Antibody variants against a bacterial Fido domain-containing protein

The binder covered a mostly helical surface of a bacterial Fido domain-containing protein. Most of the site lay on a helix near the N terminus, where isoleucines sat among acidic residues, followed by an arginine and a tyrosine. A neighbouring helix added further hydrophobic and acidic side chains.

Target sequence: MRFLSLEEVIIIHDDQIERYGGSHGIRDLFLLESAIARLQTTFGGTDLYPSIFLKAAVLAHSLIKNHAFVDGNKRTGTVSMLVFLEINEYKLNISQKKLVEIILKVESGKWSLERFKKTIDINSSKIVK

Starting antibody Fv: VH: QITLKESGPTLVKPTQTLTLTCTFSGFSMSDDSVGVSWIRQPPGKALEWLASIYGTGRKYNNPSLKSRLTVTKDTSKNQVVLTMTNMDPVDTATYYCARPDRSLKFIRSRGIWGQGTLVTVSS VL: DIQMTQSPSSLSTSVGDRVTITCRASQDVFIKLAWYQQKPGKAPKLLIYAASSLQSGVASRFSGSGSGTDFTFTISSLQPEDVATYFCQQSMGGLWTFGQGTKLEIK

All structures here were modelled, and every binding outcome is a prediction drawn from those models, not a measurement. Binder residues are marked HC (heavy chain) or LC (light chain) and numbered sequentially along each chain, not by an antibody scheme. Each mutant was made from and compared with the reference, the best design up to that point.

The first mutant combined S to W at HC position 33, in CDR-H1, with G to Y at LC position 94, in CDR-L3. The serine had made a backbone hydrogen bond to target R19, and the glycine had grazed target E18. This binder was predicted to be a far weaker hit than the reference. It could not be placed reliably on the target. Either large ring may have crowded the helix, but the effects could not be separated.

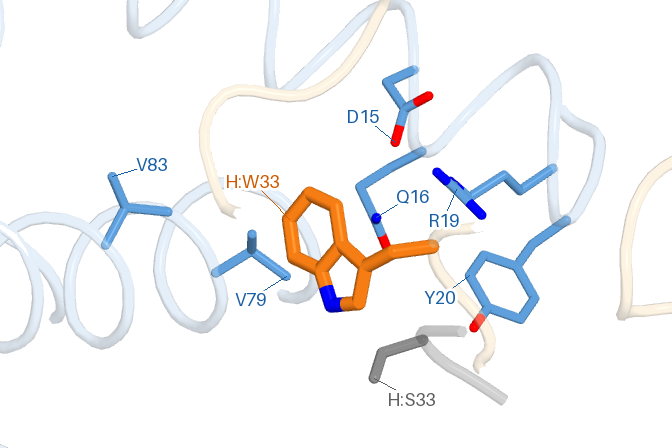
S to W at HC position 33, with the old side chain gray, the new one orange and target residues, including Q16, R19 and Y20, blue. The close-ups each come from a single predicted structure, whose polar contacts are dashed; some don't hold up in repeat predictions, and the text doesn't count them.

The next mutant paired S to R at LC position 53, in CDR-L2, with G to D at LC position 94. The serine had no lasting target contact, while the glycine lay beside target E18. The model indicated severely impaired binding and gave no trustworthy pose. Aspartate may have been repelled by E18, or the position may have had little room for any side chain, though the arginine could also have been responsible.

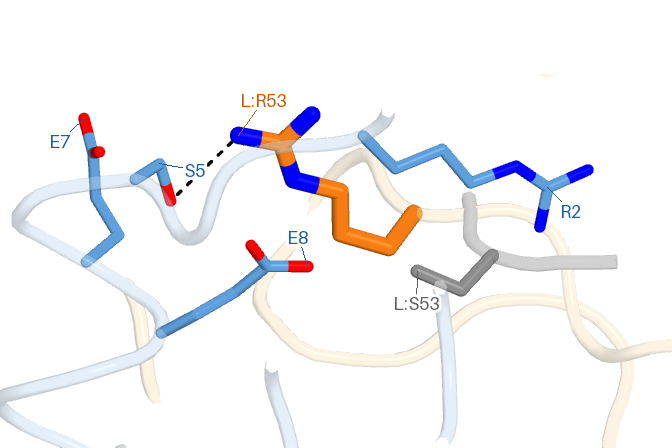
S to R at LC position 53, with target R2, S5, E7 and E8.

Y to P at HC position 60, in CDR-H2, came with S to R at HC position 103, in CDR-H3. The tyrosine had rested against target E18 and hydrogen-bonded to its backbone, and the serine had no consistent partner. The pair was computed to be strongly unfavorable, and its pose was uncertain. Proline removed the ring and could have distorted the local backbone, although its share of the loss was unknown.

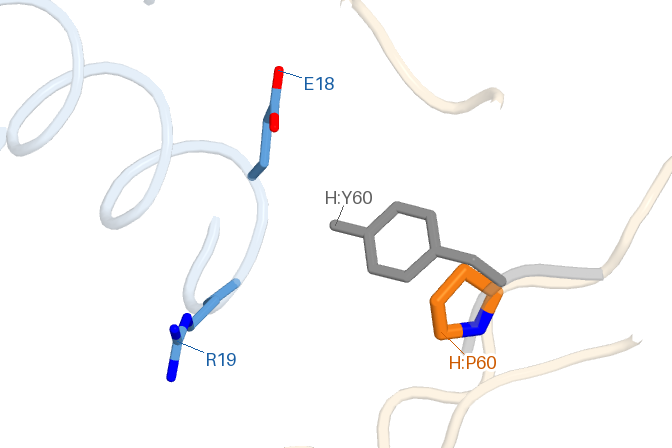
Y to P at HC position 60, laid onto the reference pose, with target E18 and R19.

S to E at HC position 33 replaced the serine that had made a backbone hydrogen bond to target R19. If tested, this mutant would be expected to come out ahead, and it became the reference. The glutamate kept that bond, added hydrogen bonds to target Q16 and Y20, and lay against R19 and Y20. HC T56 also gained contact with R19. The longer side chain apparently reached polar partners that serine could not.

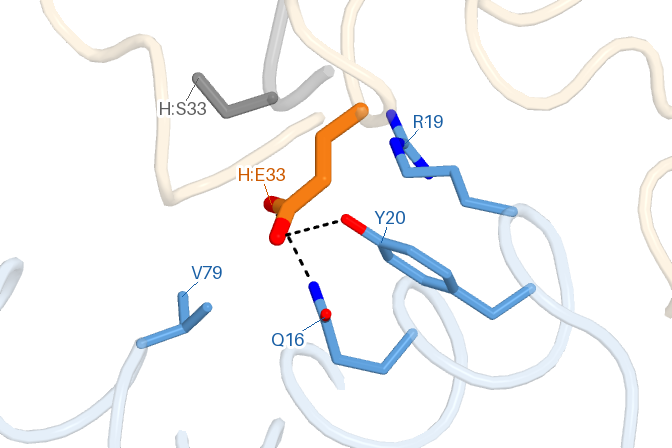
S to E at HC position 33, with target Q16, R19, Y20 and V79.

R to V at HC position 102, in CDR-H3, was combined with F to Y at LC position 30, in CDR-L1. The arginine had formed salt bridges with target D15 and E18, and the phenylalanine had covered target E7, I10 and I11. The mutant gained a great deal of predicted affinity, and both mutations were carried forward. The valine made no persistent contact, and the tyrosine touched only I10. Meanwhile LC K32 gained a salt bridge to target D15, LC I31 met target E8, and LC M92 met target D14. Removing the arginine may have let the light chain settle onto the acidic patch, but neither mutation could be credited alone.

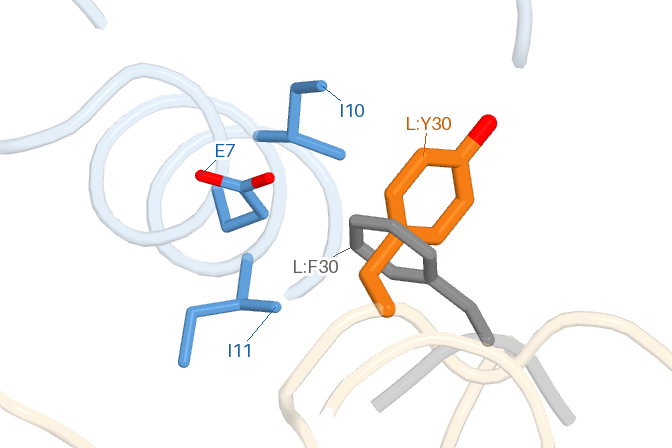
F to Y at LC position 30, with target E7, I10 and I11.

Y to K at HC position 54, in CDR-H2, came with K to V at LC position 32, in CDR-L1. The tyrosine had leaned on target E18 and R19. The lysine had lain across target I11 and formed salt bridges with D14, D15 and E18. According to the model, this mutant probably bound far less strongly. No dependable pose emerged. Valine could not pair with the acids, and the new lysine may have been repelled by R19.

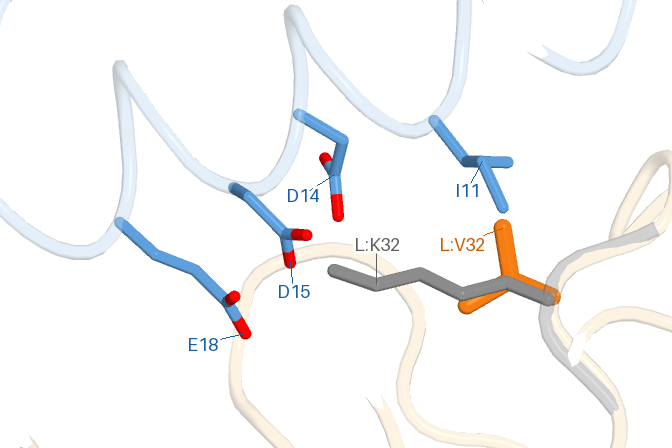
K to V at LC position 32, laid onto the reference pose, with target I11, D14, D15 and E18.

K to R at HC position 105 changed a CDR-H3 residue that had touched target V79. This binder was a stronger predicted hit and became the reference. The arginine lay along target L82, V83 and E86 and formed a salt bridge with E86. HC F106 gained packing and a backbone hydrogen bond with E86, and HC I107 reached target K91. Arginine's longer reach and broad charged tip probably helped seat the loop on the neighbouring helix.

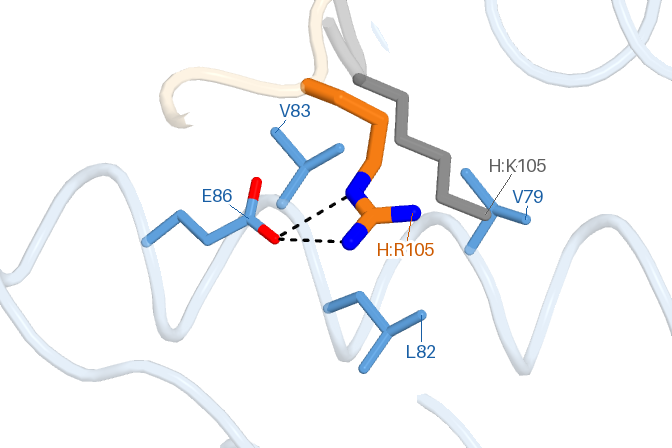
K to R at HC position 105, with target V79, L82, V83 and E86.

Y to F at HC position 60 removed the hydroxyl from the residue that had packed against target E18 and hydrogen-bonded to its backbone. Modelled binding was essentially unaltered, and the reference stayed. The phenylalanine still met E18, though the hydrogen bond was gone, as was the contact between HC I107 and target K91. This suggested that the ring mattered more than its hydroxyl.

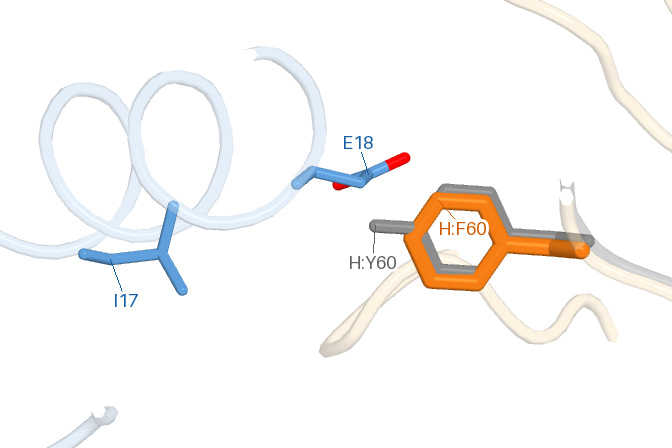
Y to F at HC position 60, with target I17 and E18.

Y to I at HC position 54 replaced a ring that, in this reference, hydrogen-bonded to target E18 and rested on E18 and R19. The mutation was predicted to be highly unfavorable. Isoleucine kept only the R19 contact. HC T56 lost its hold on R19 and HC R58 left target Y20, although HC I107 picked up target I87. The tyrosine seemed both to engage E18 and to position its CDR-H2 neighbours, which a shorter, branched side chain would do poorly.

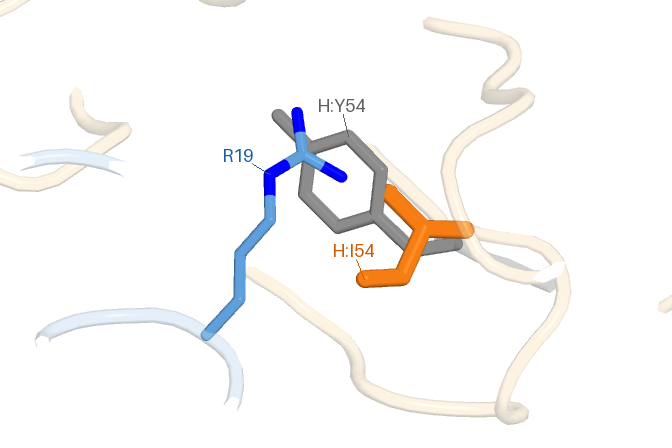
Y to I at HC position 54, with the old binder laid onto the new pose and target R19 shown.

S to Y at LC position 53 put a ring where serine had made no regular contact. In a test, this mutant would be expected to finish about level with the reference, and it was not kept. The tyrosine hydrogen-bonded to target R2 and E8 and pressed against E8. Contacts also appeared elsewhere, but HC R105 shifted its packing from target L82, V83 and E86 to V79. The gains and losses may have cancelled.

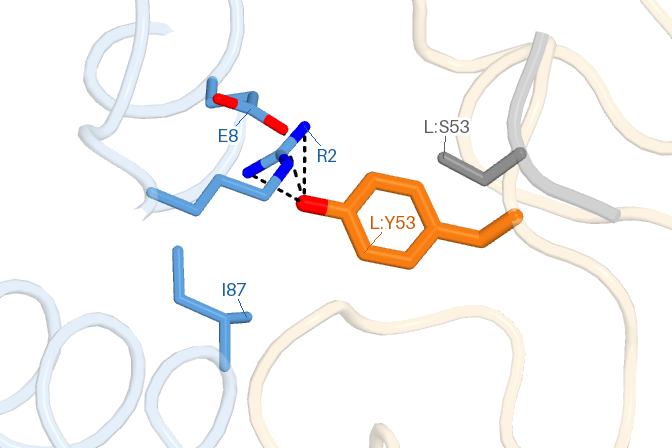
S to Y at LC position 53, with target R2, E8 and I87.

S to D at HC position 30 changed a CDR-H1 residue with no stable target partner. The mutant roughly kept its predicted affinity, and the reference was unchanged. The aspartate also stayed clear of the target, which probably explained the tolerance, despite some shifts in CDR-H3 contacts.

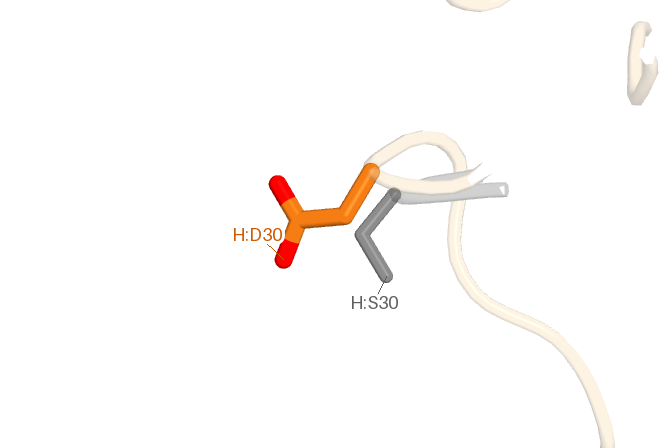
S to D at HC position 30, with no target residue close enough to draw.

R to Y at HC position 58, in CDR-H2, was paired with K to F at LC position 32. The arginine had hydrogen-bonded to the backbone of target E18 and lain over R19, Y20 and G21. The lysine had engaged target I11, D14, D15 and E18. The prediction was that this mutant probably bound much less strongly. It took a different pose, with the tyrosine hydrogen-bonded to target Q40 and the phenylalanine against target E8, I11 and I12. Losing these polar anchors together likely undid the original fit.

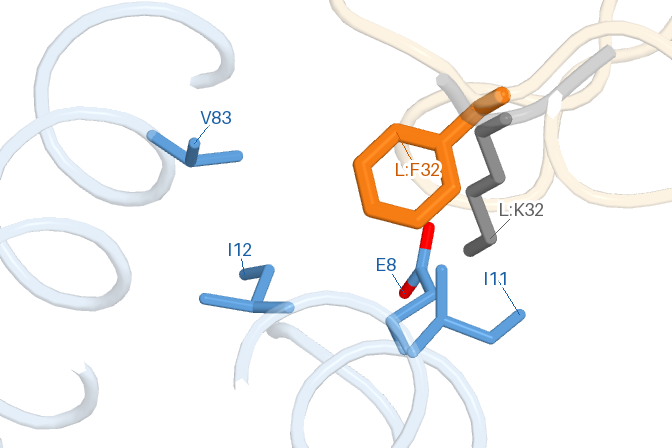
K to F at LC position 32, with the old binder laid onto the new pose and target E8, I11, I12 and V83 shown.

S to K at HC position 103 lengthened a residue that had only brushed target D15. This binder was a weaker predicted hit than the reference. The lysine formed no salt bridge and just reached target R19. HC L104 lost target I11, while HC F106 and I107 lost their packing against target E86. A long positive side chain near R19 may have unsettled CDR-H3, consistent with the earlier mutant carrying arginine here.

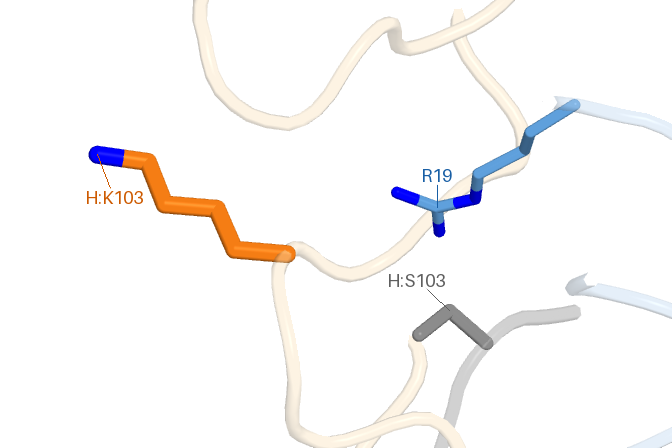
S to K at HC position 103, with the old binder laid onto the new pose and target R19 shown.

E to S at HC position 33 came with K to Y at LC position 32. In this reference the glutamate had shown only its backbone hydrogen bond to target R19, and the lysine still held target I11 and the acidic patch. The model pointed to greatly impaired binding and could not settle on a pose. The mutant both reversed a favorable mutation and removed the charge facing the acids, and either could have contributed.

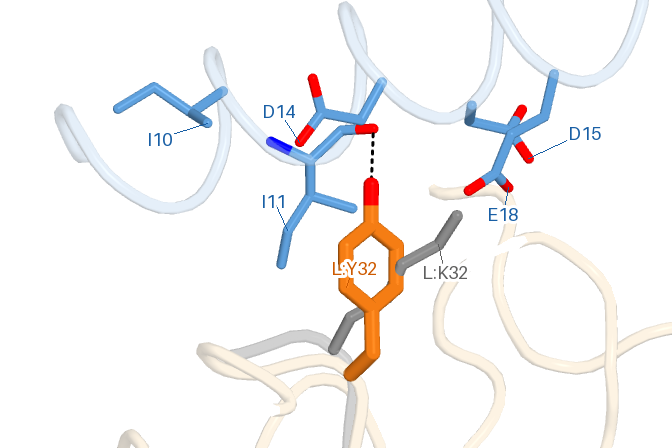
K to Y at LC position 32, with target I10, I11, D14, D15 and E18.

The best design overall carried S to E at HC position 33, R to V at HC position 102, K to R at HC position 105 and F to Y at LC position 30. Its interface was modelled with confidence, and its predicted binding was far better than that of the start.

Final sequence: VH: QITLKESGPTLVKPTQTLTLTCTFSGFSMSDDEVGVSWIRQPPGKALEWLASIYGTGRKYNNPSLKSRLTVTKDTSKNQVVLTMTNMDPVDTATYYCARPDVSLRFIRSRGIWGQGTLVTVSS VL: DIQMTQSPSSLSTSVGDRVTITCRASQDVYIKLAWYQQKPGKAPKLLIYAASSLQSGVASRFSGSGSGTDFTFTISSLQPEDVATYFCQQSMGGLWTFGQGTKLEIK

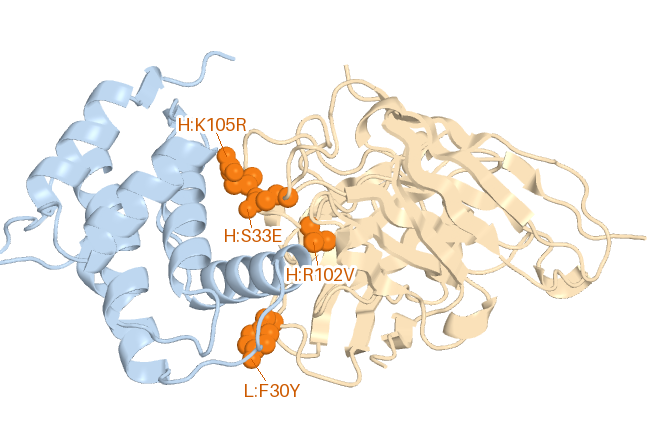
The whole final complex, with the target pale blue, the binder pale orange and side chains that differ from the start as orange spheres.

Taken together, the predictions favored a binder that engaged both helices. On the N-terminal helix, they favored lysine at LC position 32 facing target D14, D15 and E18, although that lysine was never changed alone. Around target E18 to Y20, they favored glutamate at HC position 33, tyrosine at HC position 54 and either tyrosine or phenylalanine at HC position 60, with HC R58 retained. Hydrophobic HC L104 spanned target I11, I12 and V83, and arginine at HC position 105 suited target E86. HC V102 and LC Y30 were favored as a pair. The mutations tried alone at HC position 30 and LC position 53 made little difference. The predictions argued against losing the ring at HC position 54 or placing a long positive side chain at HC position 103. On the weaker evidence of paired mutations, they also argued against an uncharged residue at LC position 32, proline at HC position 60 and replacing LC G94.